# Effect of VH and VL changes on predicted binding to a bacterial HicA-family toxin

The target is a bacterial HicA-family toxin, from a type II toxin-antitoxin system.

Target: MMIPKNLSGPELLKILAPFGYEVVRQKGSHIRIKTNRNGSHSETIPNHKPLREGTLHKILKNIADHFGMKKQDLEKLLFDNK

Starting antibody, VH and VL: VH: EVQLQQSGPVLVKPGASVKISCKASGYDFAFWSIHWVRQSNGKSLEWIGRIFPLTGSTSYKHNFKDKASLTVDKSSSTAYMELHSLTSEDSAVYYCARGPADYWGQGTTLTVSS VL: QAVVTQESALTTSPGETVTLTCRSSTGAITEGDNPNWVQEKPDHLFTGLIAGASDRLPGVPARFSGSLIGDKAALTITGAQTEDEAIYFCALYINGQLVFGGGTKLTVL

In silico complex, binder last:
């Protein structure tokens, strides 16, 4: 598993673009993102660096569940691609 | 724009298998699920299953897991549903729809007649 | 097994506001259930209207709106028109499966 140790919220959002996530609101230290692919799904990402490991894994699990894939497969698609 | 074009109507005998196609255009096929739905008697809709083309992951309604097999060909942006061991009770109009059900194919009429 | 319930039929008149409802046997409908509204017109023409409870799809007239009201999902047609005569299905995404209601036949007289 090759998740970057120093990943920021904004960097995660950029990596999630192929899944259709866009910012719908920014309020203080939090970014609200939403995709309409496969149905509506929203996540809140802390706007700081680095994202805590537990928070990052929870966000990735929720996204993987929404798209019907295993979290480990999502991680490979996002972080192992070159 | 987003379009889902299904294969034409099918007439088969009981016990046969049939494969219905759903060709998608106008969007990034790999990142959107395809749902399969049938309509009997012109009113009720039954969800059969879905496939996520990027990974090939499938989910089926329990009563359809031995009746239907969902596949995709990403290179042609086409989803397929194969229906097995057909009986007259399987006669219906079958639809593909892009998840979550926003764009629909035109339907494929299946008639199973002895 | 989850059951999605809709009115079987409603009648309205041109210019009136009508609200169709959708209820789940599993409890109050939330945004996480991804309620969708789909219109069926004659000759099996299915068109998505609303996704994600309230997101109107491209090309859908502004008179159609979706919302969550109490425990239910709702489709409201503000200023109904004769071409709105159709069958309307609610669909919920429950435990990774799409569950349809029985459909509401809307008559516009």
């Amino acid at each position: 598993m090759m998740i970057p140790k120093n990943l920021s919220g904004p960097e995660l959002l950029k990596i999630l673009a192929p899944f259709g996530y866009e910012v719908v609101r920014q309020k203080g230290s939090h970014i609200r993102i939403k995709t309409n692919r496969n149905g509506s799904h929203s996540e809140t990402i802390p706007n700081h660096k680095p994202l805590r490991e537990g928070t990052l894994h929870k966000i990735l699990k929720n996204i993987a569940d929404h798209f019907g894939m295993k979290k480990q497969d999502l991680e490979k698609l996002l972080f192992d691609n070159k | 724009e987003v379009q889902l074009q299904q294969s034409g109507p099918v007439l088969v005998k009981p016990g046969a298998s049939v494969k219905i196609s759903c060709k998608a255009s106008g969007y990034d096929f790999a990142f959107w699920s395809i749902h399969w739905v049938r309509q009997s008697n012109g009113k009720s809709l039954e969800w059969i299953g879905r496939i996520f083309p990027l990974t090939g992951s499938t989910s089926y309604k329990h009563n359809f897991k031995d009746k239907a097999s969902l596949t995709v060909d990403k290179s042609s942006s086409t989803a397929y549903m194969e229906l097995h061991s057909l009986t007259s009770e399987d006669s219906a109009v079958y639809y593909c729809a892009r998840g979550p059900a926003d764009y629909w194919g035109q339907g494929t009429t299946l008639t199973v007649s002895s | 097994q989850a059951v999605v319930t809709q009115e079987s039929a409603l009648t309205t008149s041109p210019g009136e506001t009508v609200t169709l409802t959708c209820r789940s046997s599993t409890g109050a409908i939330t945004e996480g259930d991804n309620p969708n509204w789909v219109q069926e017109k004659p000759d099996h023409l299915f068109t998505g209207l609303i996704a994600g409870a309230s997101d109107r799809l491209p090309g859908v007239p502004a008179r159609f709106s979706g919302s969550l009201i109490g425990d239910k999902a709702a489709l409201t047609i503000t200023g109904a028109q004769t071409e709105d005569e159709a069958i309307y299905f609610c669909a919920l995404y429950i435990n990774g499966q799409l569950v349809f209601g029985g459909g509401t036949k809307l008559t516009v007289l």

Every structure and binding outcome below is computed, not measured: a model judges each interface in silico. Residues are numbered sequentially along each chain.

## 1. VH W32G + F52Y + T55I, VL N34Y

The parent is the starting antibody. In its CDR-H1, VH W32 lies against target N36 and R37. In CDR-H2, VH F52 packs against target N38, F67 and M69, and VH T55 against M69. In CDR-L1, VL N34 packs on target G39 and S40, and its side chain hydrogen-bonds to the S40 backbone.

Introduce these four changes together and what you get is a large predicted decline in binding. The parent is kept. The model settles on no reliable placement for the mutant, so its new contacts are unknown. Replacing W32 with glycine removes a whole aromatic surface, which may contribute, but the mutant cannot apportion the loss among its four changes.

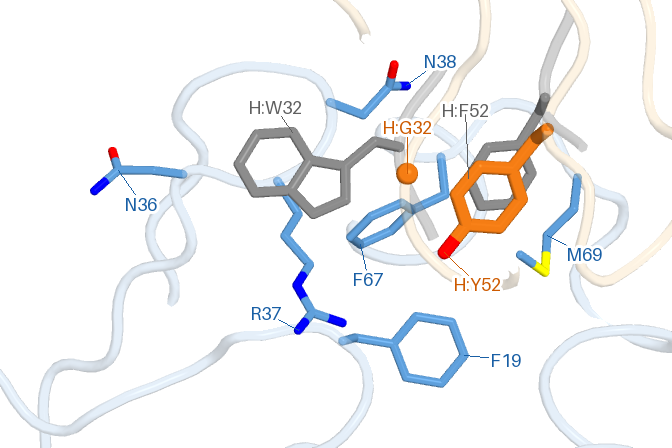
VH F52Y and W32G near target N36, R37, N38, F67 and M69, with the old side chains in gray, the new ones in orange and the target's residues in blue. Here and below, any dashes link polar atoms that lie close in one sampled model; the text follows the consensus of the predictions, so the two can differ.

## 2. VH F52Y

This mutant carries only the CDR-H2 change from the previous set. The parent's phenylalanine rests on target N38, F67 and M69, a largely nonpolar surface.

Should the binder carry F52Y, its affinity for the target is predicted to fall by a large margin. The parent stands. Again the modelled pose is too uncertain to read contacts from. The two side chains differ by a single hydroxyl, so the likely problem is a polar group placed where the surroundings are mostly greasy. The change is damaging alone, and so may account for much of the first mutant's loss.

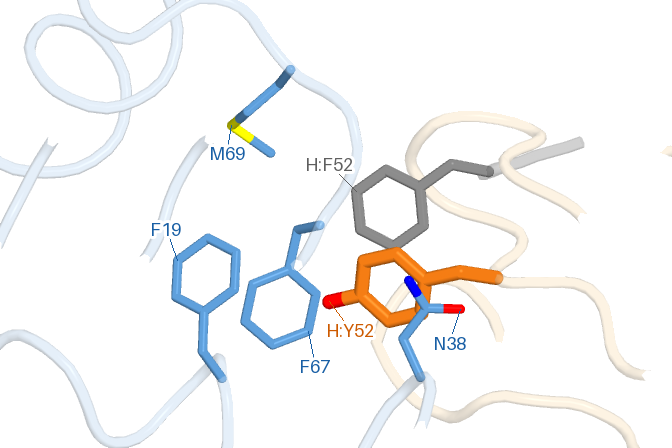
VH F52Y beside target F19, N38, F67 and M69.

## 3. VH F31Q

VH F31 sits in CDR-H1, where its ring packs on target P18, F19 and R37. Glutamine is polar and has no ring.

F31Q appears to impair binding to the target severely, by the model's prediction, and the parent is retained. No dependable pose emerges, so what Q31 touches is not known. The likely reason is the loss of a nonpolar aromatic side chain that suits P18 and F19.

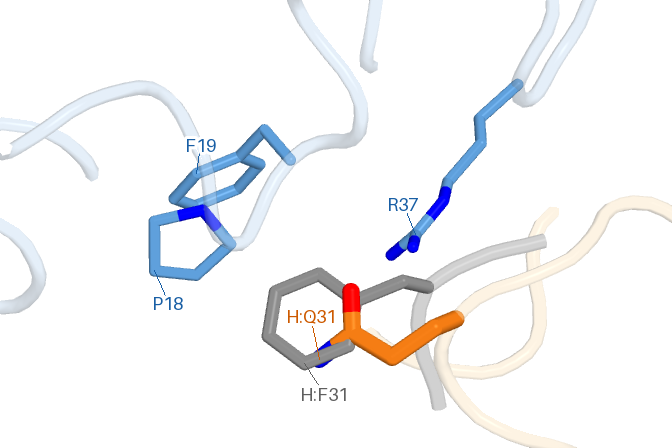
VH F31Q beside target P18, F19 and R37.

## 4. VH S33Y

VH S33, also in CDR-H1, bonds to target N38 twice, through its backbone and through its side chain. Tyrosine is much larger but keeps a hydroxyl.

Comment attached to S33Y: it seems not to matter for predicted binding. The result is about level, and the parent is not replaced. Y33 keeps the backbone hydrogen bond to N38, packs on that residue, and gains a side-chain hydrogen bond to the F67 backbone. VL D55 also picks up a hydrogen bond to target N36. Against this, VH S57 loses its hydrogen bond to the G68 backbone and VH P100 its packing on G39. Gains and losses plausibly cancel.

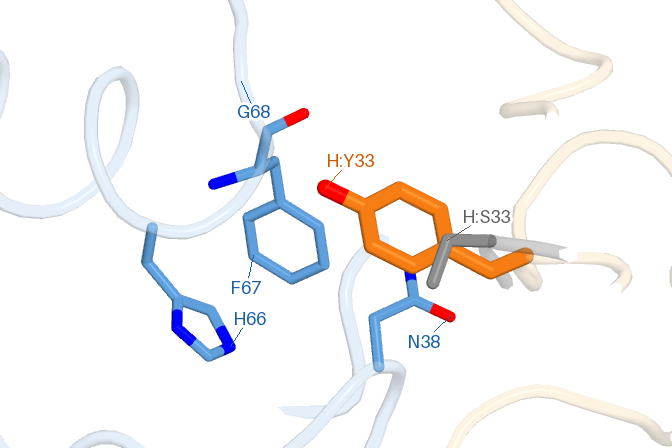
VH S33Y beside target N38, H66, F67 and G68.

## 5. VH F31Y + S33K + G99A, VL G52W

Two of these changes fall on CDR-H1 residues already described: F31, on target P18, F19 and R37, and S33, bonded to N38. VH G99, in CDR-H3, makes only slight contact with target N38 and G39. VL G52, in CDR-L2, just reaches S40.

Introduce all four and what you get is a large predicted decline in binding, so the parent remains. The model offers no trustworthy pose. S33K brings in a long, positively charged side chain and G52W a bulky one, and either could disturb a close fit, but nothing here separates the four changes.

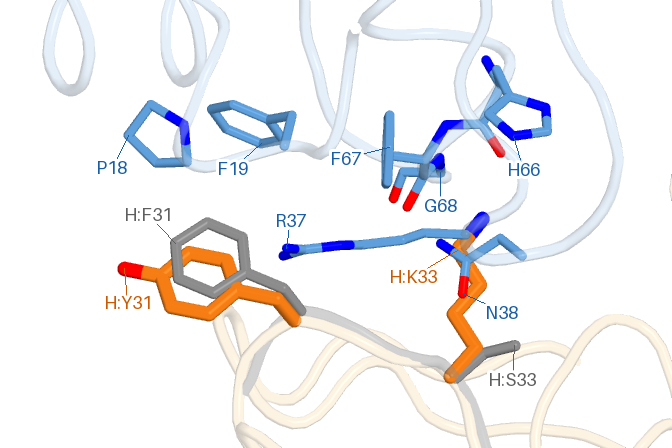
VH F31Y and S33K, laid onto the earlier design's pose, near target P18, F19, R37, N38 and F67.

## 6. VH T55P

VH T55 belongs to CDR-H2 and packs on target M69. Proline is similar in size but stiffens the backbone and cannot offer a hydroxyl.

Should the binder carry T55P, its affinity for the target is predicted to fall, and the parent holds its place. P55 still packs on M69, so the direct contact survives. What disappears is the backbone hydrogen bond from VH S33 to target N38. The loss may therefore come from a small shift of the loops, not from the contact at position 55 itself.

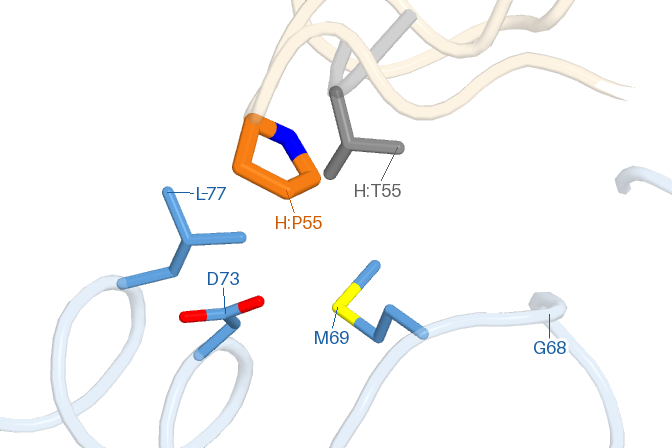
VH T55P beside target G68, M69, D73 and L77.

## 7. VH R50Y + S57T + G99N + P100L

In CDR-H2, VH R50 lightly touches target G68, and the side chain of VH S57 hydrogen-bonds to the G68 backbone. In CDR-H3, VH G99 is in slight contact with target N38 and G39, while P100 packs on both.

This combination appears to impair binding to the target, with a large predicted loss. The parent carries on. The mutant's pose is not resolved with any confidence. Larger side chains at G99 and P100 may crowd the loop carrying N38 and G39, though the share of each change stays unknown.

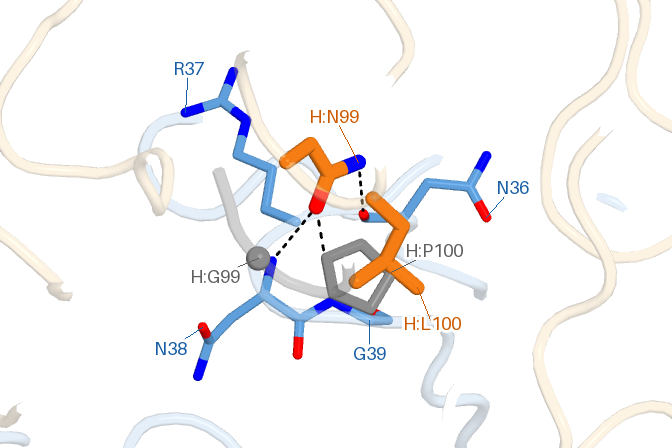
VH G99N and P100L near target N36, R37, N38 and G39.

## 8. VH F52R

The parent's VH F52 again packs on target N38, F67 and M69. Arginine replaces the ring with a long, positively charged chain.

Comment attached to F52R: it seems to hurt predicted binding badly. The parent is unchanged. No reliable placement is found for R52. A charge has little to pair with among F67 and M69, which probably explains the loss and agrees with the poor result for tyrosine at this position.

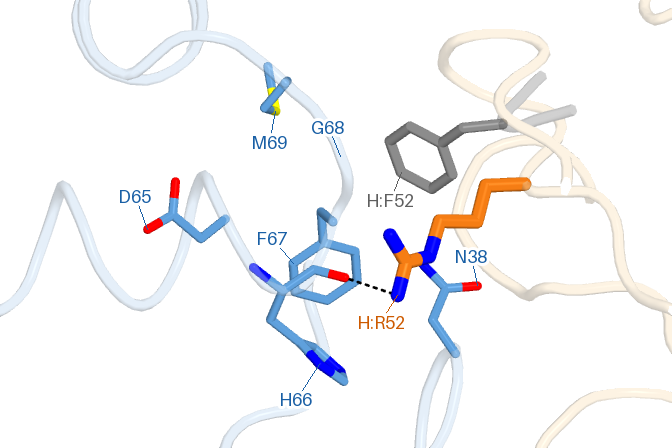
VH F52R near target N38, D65, F67, G68 and M69.

## 9. VH D28Y + W32S + L54D + G99D

In CDR-H1, VH D28 lightly touches target R37, and W32 packs on N36 and R37. In CDR-H2, VH L54 packs on target F19. In CDR-H3, G99 makes slight contact with N38 and G39.

Introduce these changes and what you get is, by prediction, a large decline in binding, which leaves the parent in place. The new contacts cannot be read, since the pose is unsettled. L54D sets a negative charge where a nonpolar side chain meets F19, and W32S gives up an aromatic surface. Both are plausible contributors, but neither is tested alone.

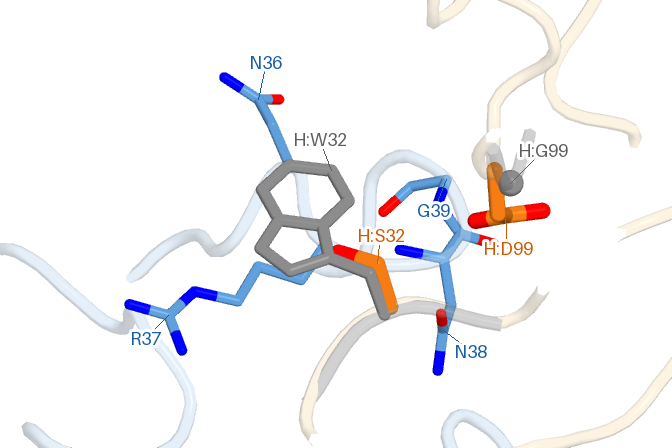
VH G99D and W32S, laid onto the earlier design's pose, near target N36, R37, N38 and G39.

## 10. VL G96H

VL G96 lies in CDR-L3 and has no lasting contact with the target. Histidine adds an aromatic ring that can also hydrogen-bond.

Should the binder carry G96H, its affinity for the target is predicted to rise. This mutant becomes the parent. The H96 side chain hydrogen-bonds to the backbone of target D65 and packs on H66. The gain probably comes from filling an idle position with a side chain that both bonds and packs.

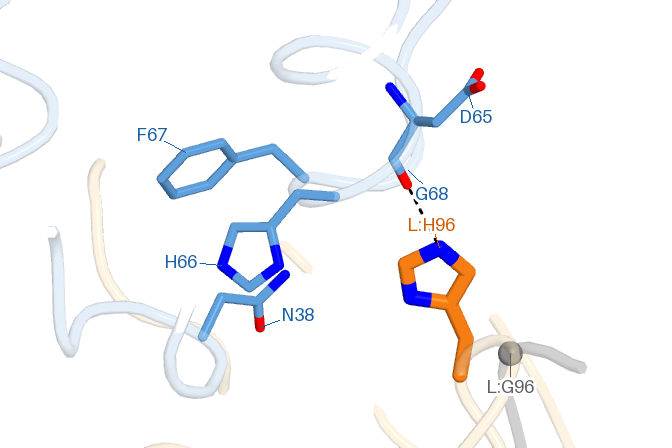
VL G96H near target N38, D65, H66, F67 and G68.

## 11. VH F52I

In the new parent's pose, VH F52 packs chiefly on target F67. Isoleucine stays nonpolar but is not aromatic.

F52I appears to impair binding to the target, according to the model, and the parent is kept. I52 packs on both N38 and F67, VH S33 now packs on N38, and VL Y93 gains a hydrogen bond to N38. The contact list is thus longer while the prediction is worse, so contacts alone do not explain it. Loss of the flat ring against F67 is one possible reason.

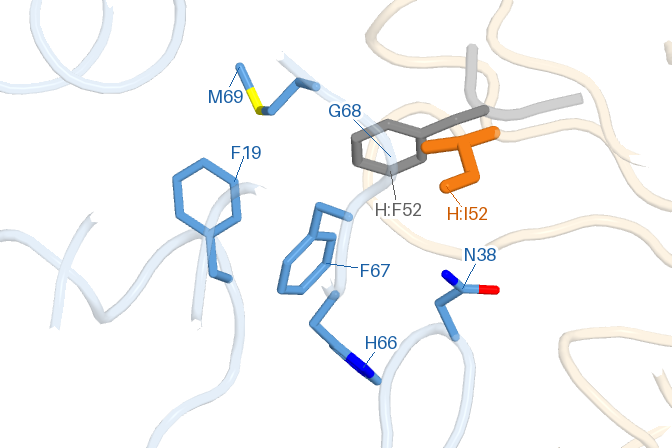
VH F52I near target F19, N38, F67, G68 and M69.

## 12. VL H96K

This change returns to CDR-L3, where the parent's H96 hydrogen-bonds to the D65 backbone and packs on H66. Lysine is long, flexible and positively charged.

Comment attached to H96K: it seems to hurt binding, with a large predicted loss. The parent is retained. K96 has no steady contact with the target. Elsewhere VH S33 packs on N38, and VH P100 shifts its packing from G39 to N36. The likely reason is that lysine does not replace the histidine's bond and ring packing.

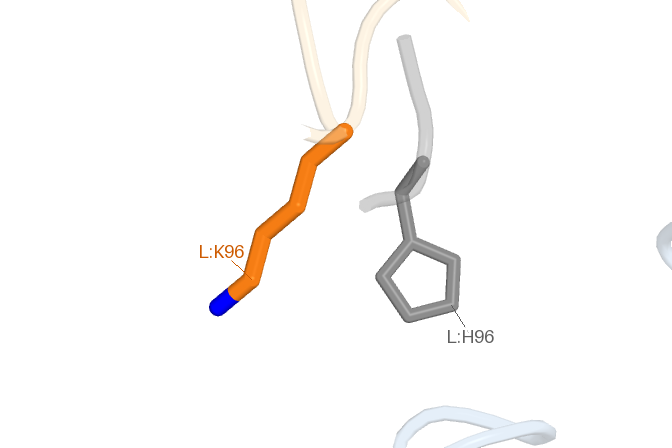
VL H96K, with the old binder laid onto the new pose and no target residue close enough to be drawn.

## 13. VH S33N

In the current parent, the side chain of VH S33 hydrogen-bonds to target N38. Asparagine is somewhat larger, still uncharged, and has an amide in place of the hydroxyl.

Introduce S33N and what you get is a predicted improvement in binding. This mutant becomes the parent. N33 bonds to N38 through both backbone and side chain, packs on it, and adds a side-chain hydrogen bond to the F67 backbone. Nearby, VH D28 forms a salt bridge with target R37, the F31 backbone bonds to N38, and the R50 side chain bonds to the G68 backbone. An amide can make several hydrogen bonds at once, which probably suits this polar spot.

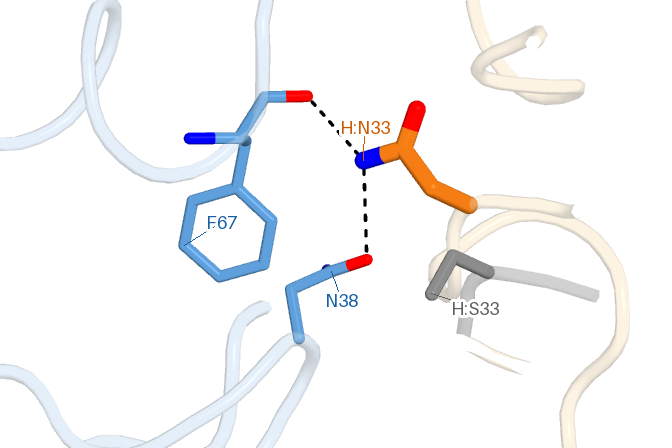
VH S33N beside target N38 and F67.

## 14. VH G99R

VH G99, in CDR-H3, still makes only slight contact with the target, at N38. Arginine adds both length and positive charge.

Should the binder carry G99R, its affinity for the target is predicted to fall sharply, and the parent stays. R99 does find partners: its side chain hydrogen-bonds to the N36 backbone and packs on N36. Yet the D28 salt bridge with R37, the F31 backbone bond to N38 and the W32 packing on N36 all vanish. The bulky side chain probably costs CDR-H1 more than it earns.

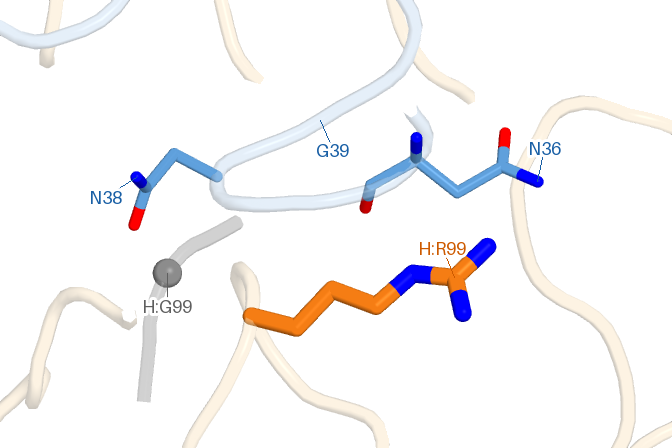
VH G99R near target N36, N38 and G39.

## 15. VL N34Y

VL N34 packs on target G39 and S40, and its side chain hydrogen-bonds to the S40 backbone. This change appeared in the first mutant and is now examined alone, on the newer parent.

N34Y appears to impair binding to the target, and the predicted loss is large. The parent is kept. Y34 still packs on G39 and S40, but the hydrogen bond to S40 is gone. That missing bond is the likeliest reason, perhaps together with the bulk of the ring.

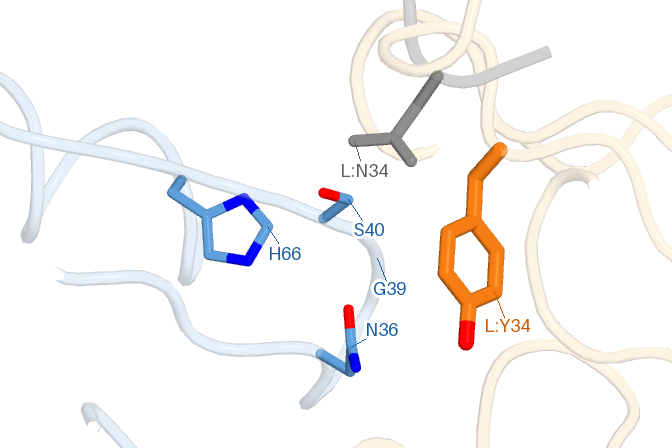
VL N34Y near target N36, G39, S40 and H66.

## 16. VH W32Y + S57T, VL A53T + Y93V

VH W32 now packs on target N36, R37 and N38, and the S57 side chain bonds to the G68 backbone. VL A53, in CDR-L2, has no steady contact. VL Y93, in CDR-L3, lightly touches H66.

Comment attached to this combination: it seems to help predicted binding, and the mutant becomes the parent. Y32 keeps its packing on R37 and N38 but leaves N36. T57 only grazes G68 and M69, and T53 and V93 have no steady contact. VH D28 gains packing on R37. The F31 backbone bond to N38, the P100 packing on N38 and the salt bridge from VL D55 to K34 are lost. The contacts therefore do not explain the gain, and no single change can be credited.

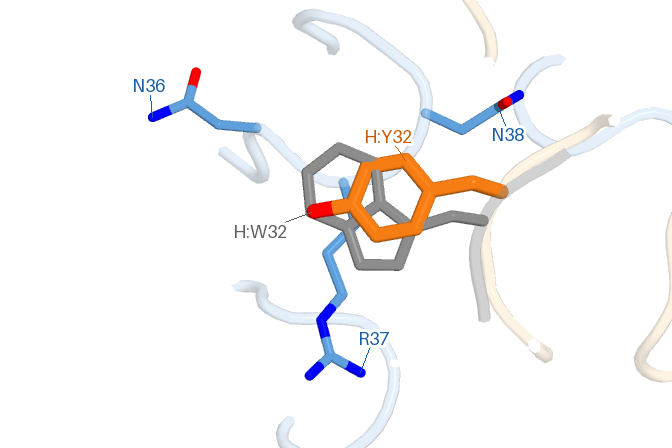
VH W32Y beside target N36, R37 and N38.

## 17. VH F31A

VH F31 still packs on target P18, F19 and R37. Alanine cuts the side chain back to a methyl group.

Introduce F31A and what you get is a predicted decline in binding, so the parent is not replaced. A31 makes only passing contact with R37, N38 and F67, and VH D28 no longer packs on R37. The likely reason is the lost ring, which leaves P18 and F19 uncovered.

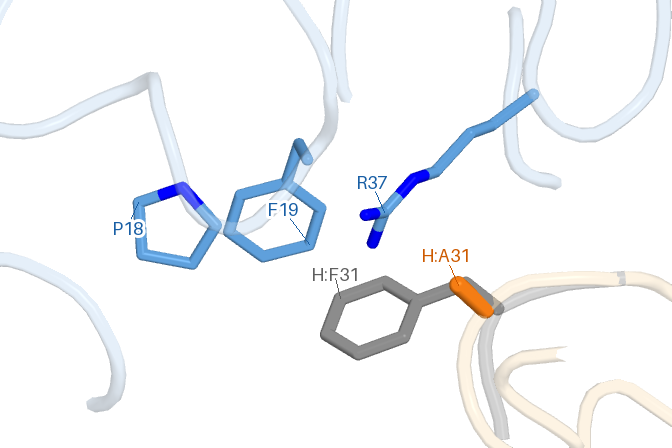
VH F31A beside target P18, F19 and R37.

## 18. VH D28E

VH D28, in CDR-H1, packs on target R37 and forms a salt bridge with it. Glutamate carries the same negative charge on a side chain one carbon longer.

Should the binder carry D28E, its affinity for the target is predicted to hold steady, and the parent remains. E28 still packs on R37, although the salt bridge is no longer seen. Keeping the negative charge near R37 may be enough to hold the level.

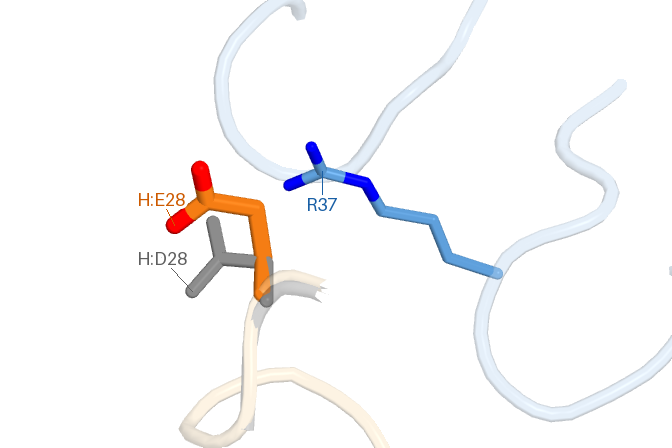
VH D28E beside target R37.

## Overall best design

The best design is the mutant of section 16. Relative to the starting antibody it carries VH W32Y + S33N + S57T and VL A53T + Y93V + G96H, and its predicted binding is far better.

Final antibody, VH and VL: VH: EVQLQQSGPVLVKPGASVKISCKASGYDFAFYNIHWVRQSNGKSLEWIGRIFPLTGTTSYKHNFKDKASLTVDKSSSTAYMELHSLTSEDSAVYYCARGPADYWGQGTTLTVSS VL: QAVVTQESALTTSPGETVTLTCRSSTGAITEGDNPNWVQEKPDHLFTGLIAGTSDRLPGVPARFSGSLIGDKAALTITGAQTEDEAIYFCALVINHQLVFGGGTKLTVL

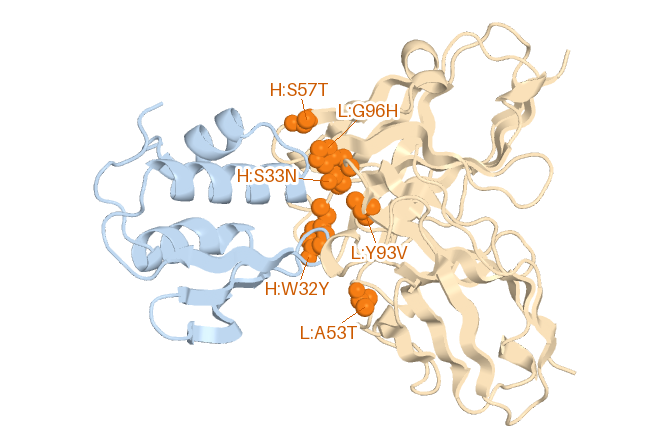
The whole final complex, with the target in pale blue, the binder in pale orange and the side chains that differ from the start as orange spheres.

## What this target wants from a binder

The predictions favor a nonpolar, aromatic core flanked by precise polar contacts. VH F31 covers target P18 and F19, and both glutamine and alanine weaken it. VH F52 meets F67 and M69, and tyrosine, arginine and isoleucine all fall short, so phenylalanine is best kept. VH L54, on F19 and L77, looks similar in kind, but is changed only within a combination.

Around target N38, VH position 33 favors a compact, uncharged side chain that hydrogen-bonds: asparagine improves on serine, while tyrosine merely matches it. Close to R37, a negative charge at VH 28 fits, as aspartate or glutamate. VH 32 accepts tyrosine, though only as part of a successful group.

On the light chain, VL N34 should keep its side-chain bond to the S40 backbone, and VL 96 favors histidine, which reaches D65, over glycine or lysine. VH T55 is better not made proline.

The main things to avoid are polar or charged groups at VH 31 and 52, and bulk at VH G99, where arginine fails alone and other replacements fail only in company. A new contact is no guarantee either: G99R and F52I both gain some, and both are predicted to bind less well.